The target was a type 11 methyltransferase from Gammaproteobacteria.

Target sequence: MTDGEGITYRCEDLQNLTLAANSCELVYSSLALHYLPDIAPLLATVYRALTPGGVLVFSAEHPIYTAPLQQGWRLDENGQKSWPVSHYQQEGERISNWFADGVKKQHRKLGSWINALVAAGLVIEHVDEWGPTAEQIAANPALDEEKERPMIFLLRARKPA

Starting nanobody, numbered sequentially along the chain: QVQLQESGGGLVQPGGSLRLSCAASGSFLIIIIMGWYRQAPGKQREQVATIIFDIYRDYADSVKGRFTISRDNAKNTVYLQMNSLKPEDTAVYYCNAEFFGRDGAYVISWGQGTQVTVSS

The two are predicted to dock like this:
């Protein structure tokens, strides 16, 4: 199958996902993997489903963003925002109010993300730690705070040929 | 809410070239995927090319080697360079974008479409 589109999966479906071996040239996941308590089973499923040379692309919340137990900006005396990276070493559940109040998500350290992909046999080819440009901030000033830390990262990893 | 505005369509002879543009505007956190789809009369809409941020590009087999998708993330604009056009490329071309709002909602938006006609 050489012309399939990426498939967006819900967190619940991702835990039980099965795919035919060697069936996908691309697997894409948008802001979903950080909800899974353990991504290793999913990555193994993805690896088996990818054709040789096939690609996994995903976006997820960045470890800097997920780290604090209580999310929120800290303001200094001049009103300047900073993002506390407290409890970074304590992986596990976090409570998020971004999408909806009280949503559970998983904090993983950078190394844990990288090592999970490596252990699955995928070759990391690119990582983008997203932030807005000055032009984007000028067009939408509400984005200004997003320059202070990456909320999201995007990653491309390849199954060797 | 994101609005998508396509431009660059028109009438061209076989073998010719066109460049489509699609600018996204509105309120959003990040646009992750942009792409081009097309629909010829009596046919279903089909994917032409998709770009994920600027780290992955995917093309329909029928356009590989002839079409190139590119994206200017600073301007939230996607382009489709269409070379060696054939009559079977005649269709309405739609831009789409998949984005997250600042409230975390994941939304898919479509443009109104631009006509591309390839005829001798």
């Amino acid at each position: 199958m050489t012309d399939g589109e990426g498939i967006t999966y819900r967190c619940e479906d991702l835990q039980n996902l099965t795919l035919a071996a060697n069936s996908c040239e691309l697997v894409y996941s948008s802001l979903a993997l950080h909800y899974l308590p353990d991504i290793a089973p999913l990555l193994a499923t993805v690896y088996r489903a990818l054709t040789p040379g096939g690609v996994l692309v995903f976006s997820a919340e960045h470890p800097i963003y997920t780290a604090p137990l209580q999310q929120g900006w800290r303001l200094d005396e001049n009103g300047q925002k900073s993002w506390p990276v407290s409890h970074y070493q304590q992986e596990g559940e976090r409570i998020s109010n971004w999408f909806a109040d009280g949503v559970k998500k998983q904090h993983r350290k950078l190394g844990s993300w990288i090592n999970a992909l490596v252990a699955a046999g995928l070759v990391i080819e690119h990582v983008d730690e997203w932030g807005p440009t000055a032009e984007q901030i000028a067009a939408n000033p509400a984005l200004d705070e997003e320059k202070e830390r990456p909320m999201i990262f995007l990653l491309r990893a390849r199954k060797p040929a | 809410q994101v609005q998508l505005q396509e431009s660059g369509g028109g009438l061209v002879q076989p073998g010719g070239s066109l460049r489509l543009s699609c600018a996204a505007s509105g309120s959003f956190l990040i646009i992750i995927i942009m792409g081009w789809y097309r629909q010829a009369p009596g046919k279903q809409r089909e994917q032409v090319a998709t770009i994920i941020f600027d780290i992955y590009r995917d093309y329909a087999d029928s356009v590989k080697g002839r079409f190139t998708i590119s994206r200017d993330n600073a301007k939230n604009t996607v382009y489709l360079q269409m070379n060696s056009l054939k009559p079977e490329d005649t269709a309405v071309y739609y831009c789409n974008a998949e984005f997250f709002g600042r409230d975390g909602a994941y939304v898919i938006s479509w443009g109104q479409g631009t006509q591309v006609t390839v005829s001798s």

All structures and binding effects described here came from computation, and none was measured.

Trial 1 made the binder substitutions I32H and I55T. I32 in CDR1 had only grazed the target, while I55 in CDR2 lay against target V57, H126 and L154. The predicted outcome was a strongly destabilized complex. H32 hydrogen-bonded to target Y28, S30 and S59, and T55 to target R156, but the packing at 55 vanished and neighboring CDR2 contacts loosened. The polar bonds probably could not repay the lost hydrophobic contact.

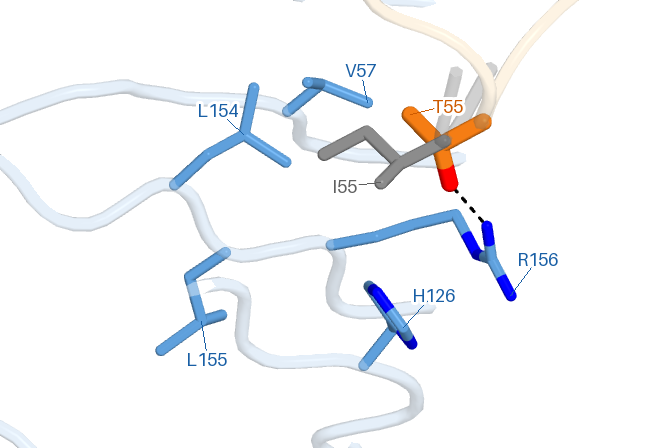
I55T near target V57, H126, L154 and R156, with the old side chain gray, the new one orange and target residues blue. In every panel, a dashed line is a polar contact in that particular model; the discussion ignores those that don't recur across predictions.

Trial 2 introduced I30L and G104A. I30 had rested on target W130, and G104 in CDR3 had brushed target W98 and F99. What the pair did, in the model, was leave binding about as it was. L30 kept the tryptophan contact, as suits a similar side chain, and A104 found no lasting partner.

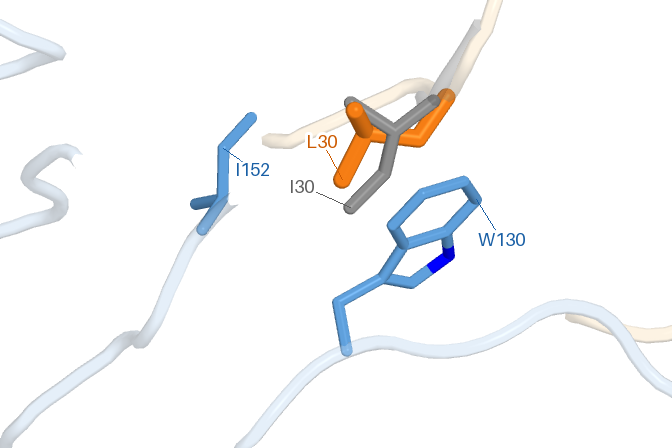
I30L beside target W130 and I152.

Trial 3 combined F100G and R102G in CDR3. F100 had touched target L31 and W98, while R102 formed salt bridges with target E145 and E146 and hydrogen bonds to W98 and A142. The prediction flagged an affinity loss. Both glycines made only glancing contact, so removing nonpolar bulk and charge pairing together was the likely cost.

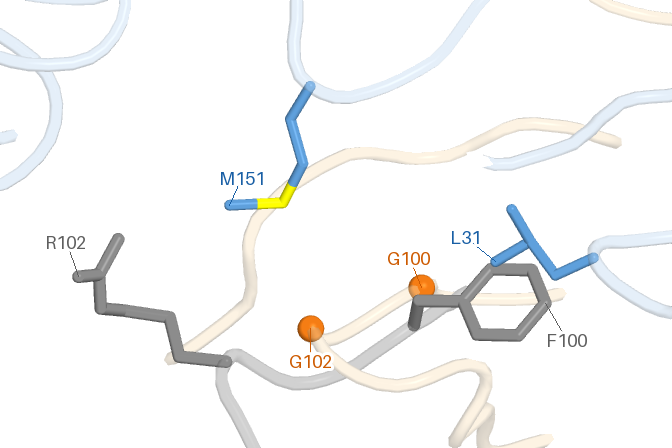
R102G and F100G near target L31 and M151, with the old binder laid onto the new pose.

Trial 4 tested F53M, Y56D and A105V. F53 had lain against target D128, W130 and L154, Y56 covered target L26, V55 and V57, and A105 skimmed target F99. For the binder in complex, the variant was predicted to reduce affinity sharply. The pose shifted and M53 lost target D128. V105 settled against target F99, while D56 traded the nonpolar patch for a salt bridge with target R156, apparently too little to hold CDR2 in place.

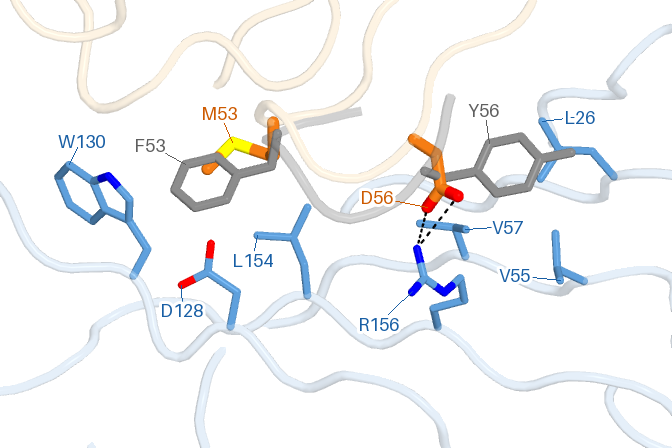
F53M and Y56D among target L26, V57, D128, W130 and R156.

Trial 5 brought L29F, I32Q and Y56F. L29 had nestled among target W98, W130, E146 and M151, with I32 and Y56 placed as before. The set was evaluated for binding, and the computed call was unfavorable. F29 exchanged target E146 for L143, Q32 hydrogen-bonded to target S30, and F56 kept the tyrosine's partners. The pose moved and binder F53 lost target D128 and W130, perhaps because the bulkier F29 crowded the same tryptophan.

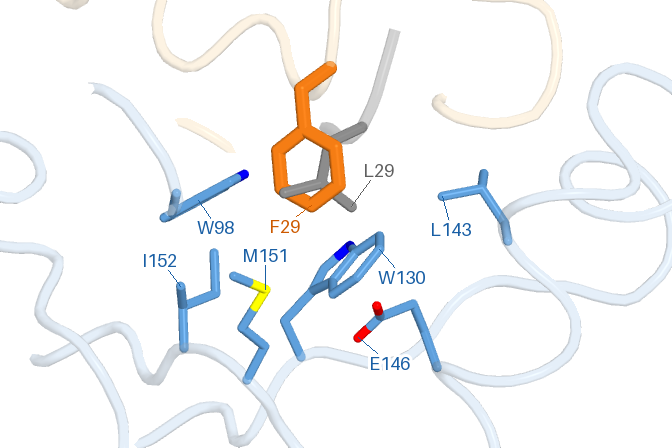
L29F among target W98, W130, L143 and M151.

Trial 6 made F53N, Y56T and D103S, replacing the CDR2 rings that met target W130 and V57, and an aspartate that brushed target W98 and F99. The predicted outcome was severe destabilization. The binder could not be placed reliably, so no new contacts could be read. Losing both rings at once was a plausible cause.

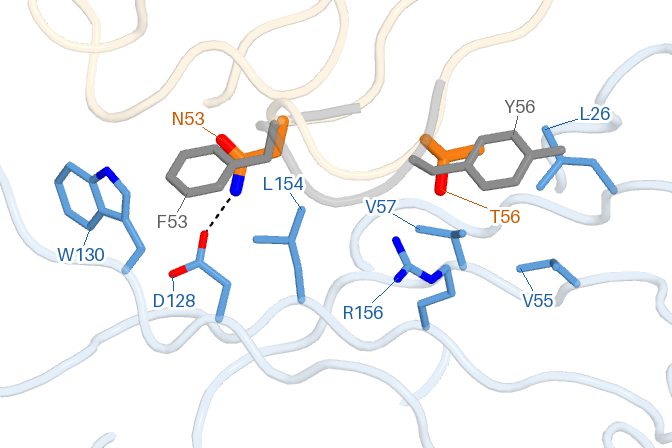
Y56T and F53N with target L26, V57, W130 and L154.

Trial 7 applied L29A, I30K and R102Y. L29 and I30 had both touched target W130, and R102 paired with target E145 and E146. What these did was greatly reduce predicted binding. Again no dependable pose emerged. Giving up nonpolar contact with the tryptophan along with the charge pairing may have left too little anchorage.

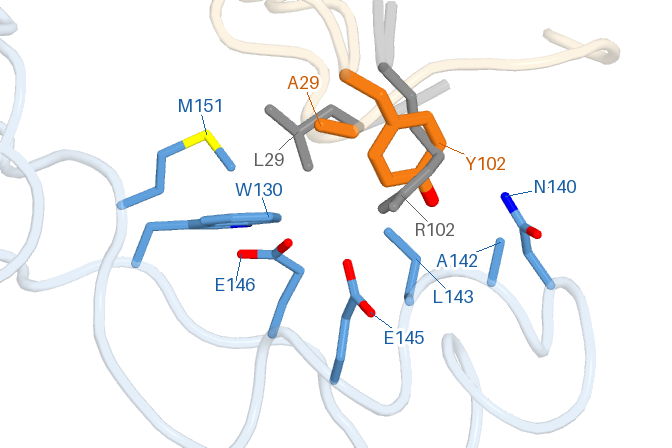
R102Y and L29A with target W130, E145, E146 and M151.

Trial 8 paired I55R with Y56W, at neighbors that had shared target V57 and its nonpolar surroundings. The computed flag was a loss of affinity. R55 formed a salt bridge with target D128, while W56 moved onto target V57, H126 and L154, the former site of I55. The pose shifted and binder L29 left target W130, suggesting that the larger pair fitted only at the expense of other contacts.

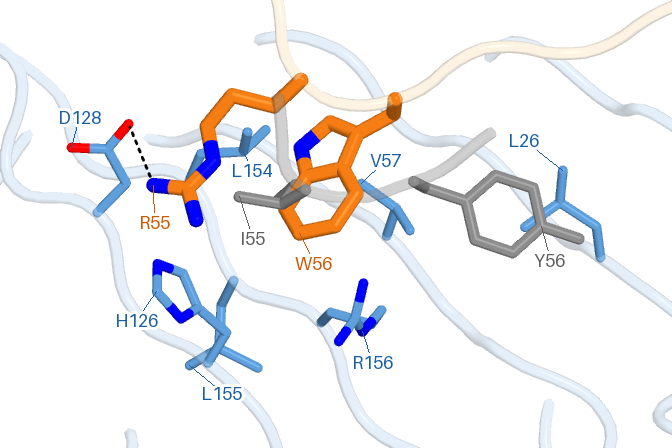
Y56W and I55R near target V57, H126, D128 and L154.

Trial 9 used L29S, Y56S and G104V. L29 had sat between target W98 and W130, Y56 over target L26, V55 and V57, and G104 at the margin. In the modelled complex, this variant was affinity-reducing. None of the new side chains made firm contact. The serines were probably too short and polar to cover the vacated surfaces.

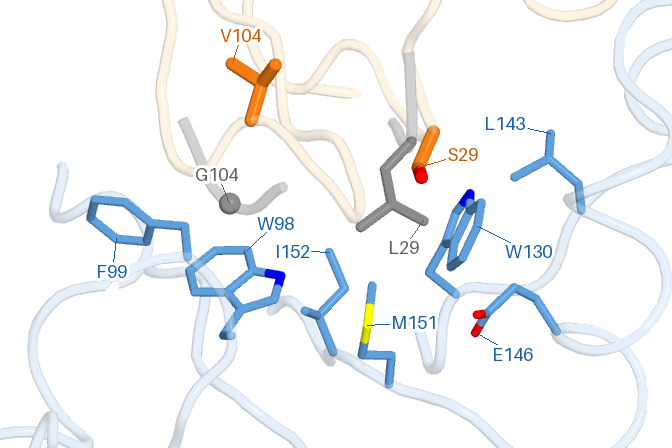
L29S and G104V near target W98, F99, W130 and L143.

Trial 10 introduced Y56Q, G101F and Y106S. Y56 had covered target L26, V55 and V57, while G101 grazed target W98 and Y106 grazed target S30. On evaluation, the predicted call was favorable, and this became the parent sequence. Q56 retained only target V57, F101 had no steady partner, and S106 skimmed target T2. The contacts did not explain the gain, although it suggested that 56 needed no ring.

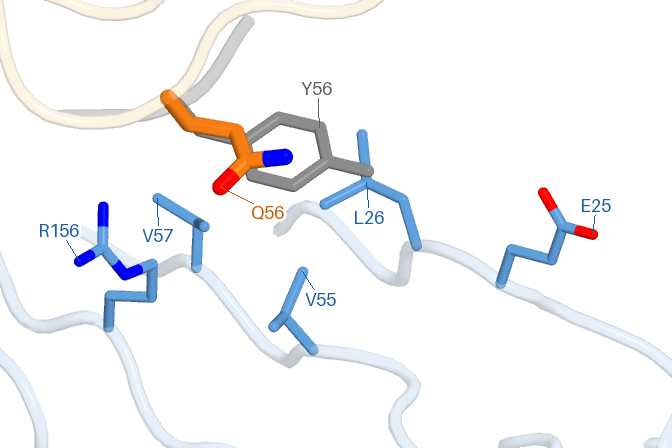
Y56Q beside target L26, V55 and V57.

Trial 11 made I30L, I52T and G104D in the new parent sequence. I30 had touched target W130 and I152, I52 lay against target Y28 and V57, and G104 had no stable contact. The computed outcome was a much less stable complex. L30 kept its partners, but T52 disengaged, D104 sat near target E61, and CDR2 loosened as the pose moved. Since I30L had been tolerated earlier, lost packing at 52 and charge repulsion at 104 were the likelier causes.

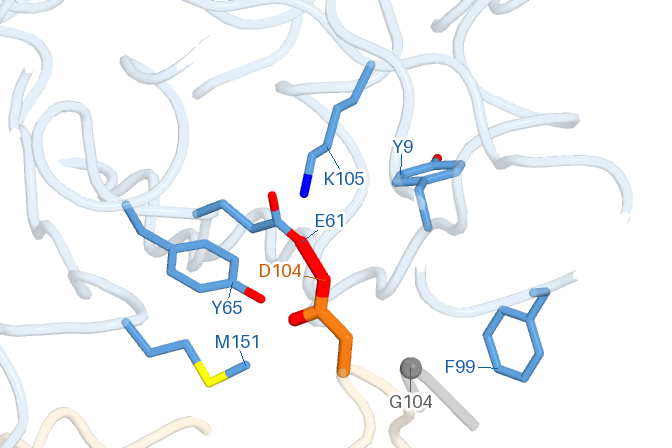
G104D near target E61, Y65 and F99.

Trial 12 tested I30T and A105R. I30 had met target W130 and I152, whereas A105 lacked a steady partner. What the pair did was boost predicted binding, and both were carried forward. T30, branched like isoleucine, stayed on target W130, and R105 reached target F99. A long, cationic side chain suits an aromatic ring and may have helped, though neither substitution was tested alone.

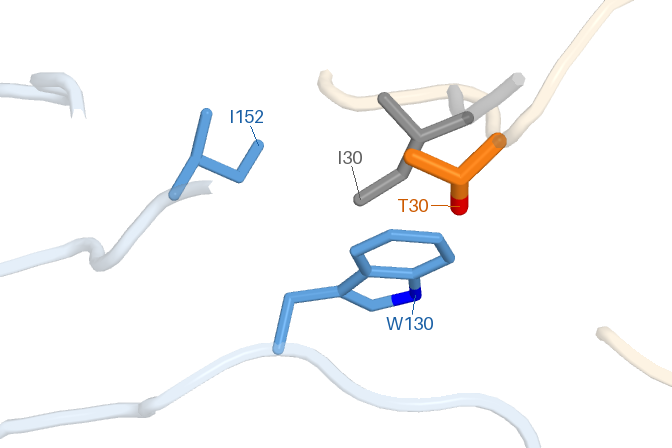
I30T beside target W130 and I152.

Trial 13 combined I33V and F100L. I33 had rested on target Y28, and F100 by then lay against target L31, M151 and I152. The model flagged little change in affinity, and the parent sequence stayed. V33 kept target Y28 and L100 kept only target I152, so smaller hydrophobic residues seemed adequate here.

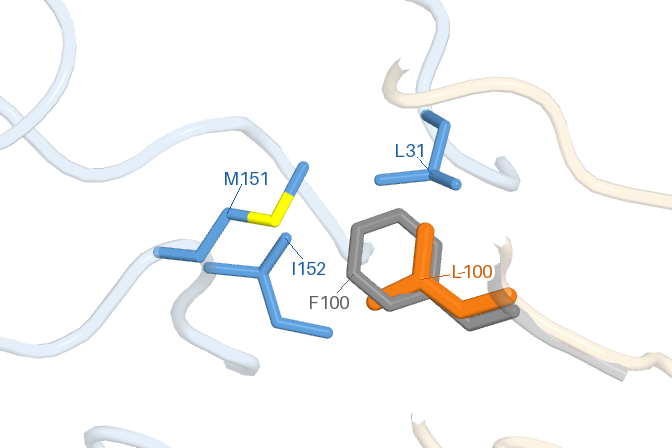
F100L among target L31, M151 and I152.

Trial 14 brought T30R and D58N. T30 had contacted target W130, and D58 had just reached target L26. For the complex, the variant was predicted to lower affinity steeply. R30 kept the tryptophan and added a salt bridge with target D128, and N58 settled against target L26, while binder I32 lost target L31. These contacts did not account for so large a drop.

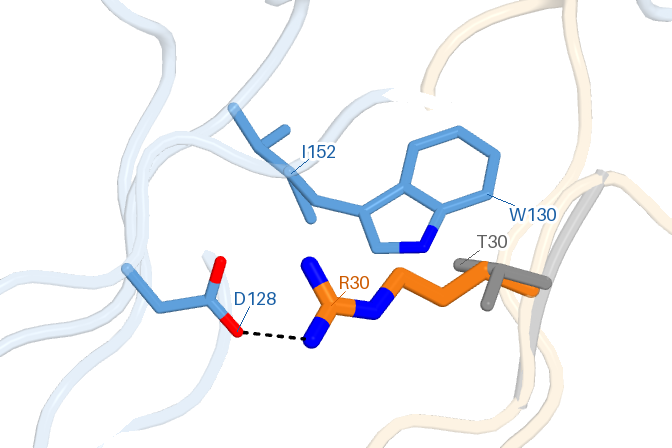
T30R near target D128, W130 and I152.

Trial 15 applied F100V and G104S. F100 had touched target L31, M151 and I152, and G104 had brushed target L31, E61 and M151. The pair was evaluated, and the computed call was neutral, so neither was kept. V100 held only target L31, while S104 hydrogen-bonded to target E61. The new bond may have offset the reduced packing.

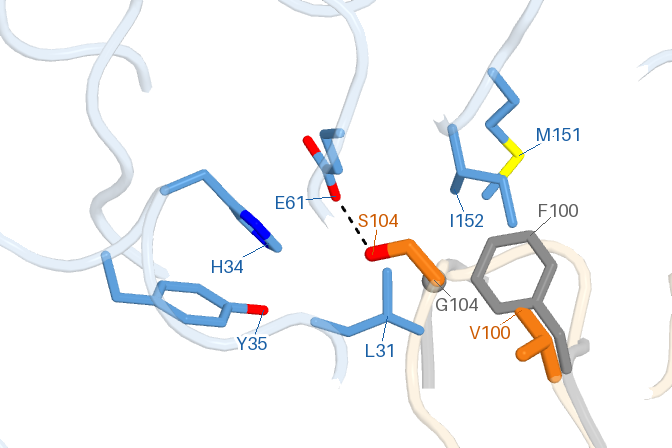
G104S and F100V near target L31, E61 and M151.

Trial 16 made I32L, I33A and F53Y. I32 had lain against target L31 and I152, I33 against target Y28, and F53 against target D128, W130 and L154. The predicted outcome was a more stable complex, giving a new parent sequence. L32 and A33 kept their partners, and Y53 lost target L154 but added a hydrogen bond to target W130. Binder E98 gained contact with target Y28, binder I55 with target V57, and framework Y37 with target E5. The added hydroxyl and the room freed at 33 may both have allowed a closer fit.

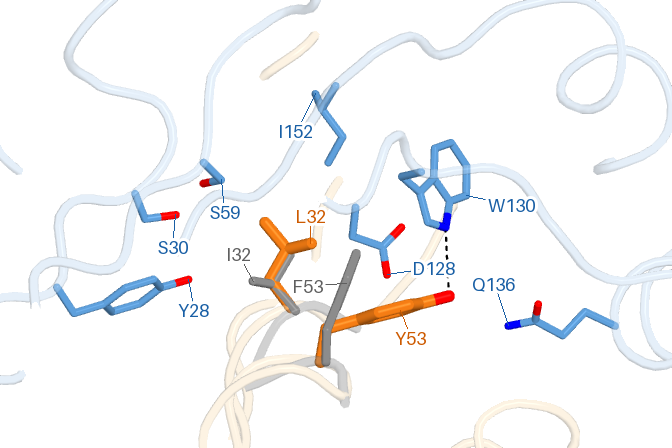
I32L and F53Y near target Y28, S30, D128, W130 and I152.

Trial 17 introduced Q56K, F100L and F101G. Q56 had touched target V57, F100 met target L31, M151 and I152, and F101 skimmed target M151. What the set did was reduce modelled binding. K56 spread over target L26, V55 and V57, L100 lay against target W130 and I152, and G101 remained marginal. Binder L32, Y37 and E98 each lost a contact. With F100L tolerated earlier, suspicion fell on 56 or 101, where glycine may have loosened the loop.

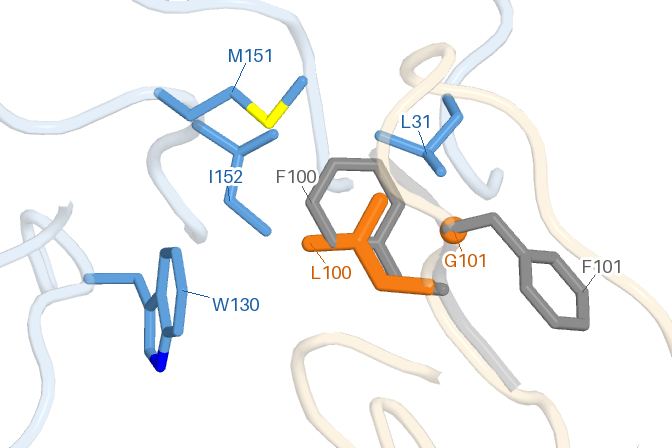
F100L and F101G near target L31, W130, M151 and I152.

The best design came from trial 16 and carried I30T, I32L, I33A, F53Y, Y56Q, G101F, A105R and Y106S. It was predicted to bind far better than the start, with a confidently modelled interface.

Final sequence: QVQLQESGGGLVQPGGSLRLSCAASGSFLTILAMGWYRQAPGKQREQVATIIYDIQRDYADSVKGRFTISRDNAKNTVYLQMNSLKPEDTAVYYCNAEFFFRDGRSVISWGQGTQVTVSS

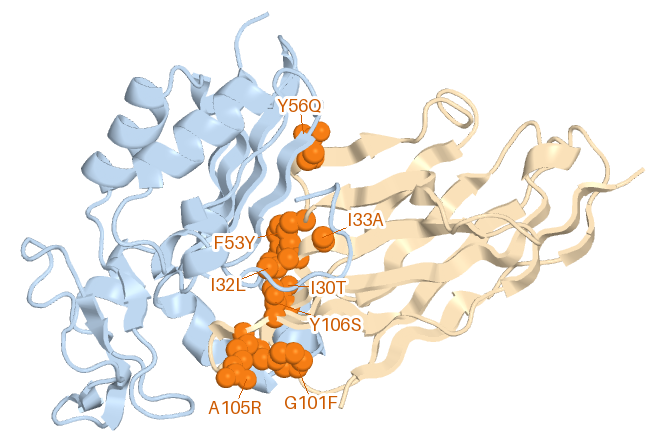
The final complex, with the target pale blue, the binder pale orange and side chains that differ from the start as orange spheres.

Although substitutions always came in groups, the predictions favored a largely nonpolar interface. Around target W130, they favored binder L29, an uncharged residue such as threonine at 30, and a ring at 53, with tyrosine adding a hydrogen bond. The target's strand surface at Y28, V57 and L154 suited isoleucine at binder 52 and 55, while alanine sufficed at 33 and glutamine at 56. Target L31 and I152 suited hydrophobic residues at binder 32 and 100. The preferred design also paired binder R102 with target E145 and E146, binder R105 with target F99, and binder E98 with target Y28 and S30.

The predictions disfavored variants with polar replacements at binder 32, 52 or 55, positive charge at 30, aspartate at 104 near target E61, or loss of L29, R102 or the ring at 53. New salt bridges and hydrogen bonds did not rescue predicted binding when the CDR2 packing was disrupted.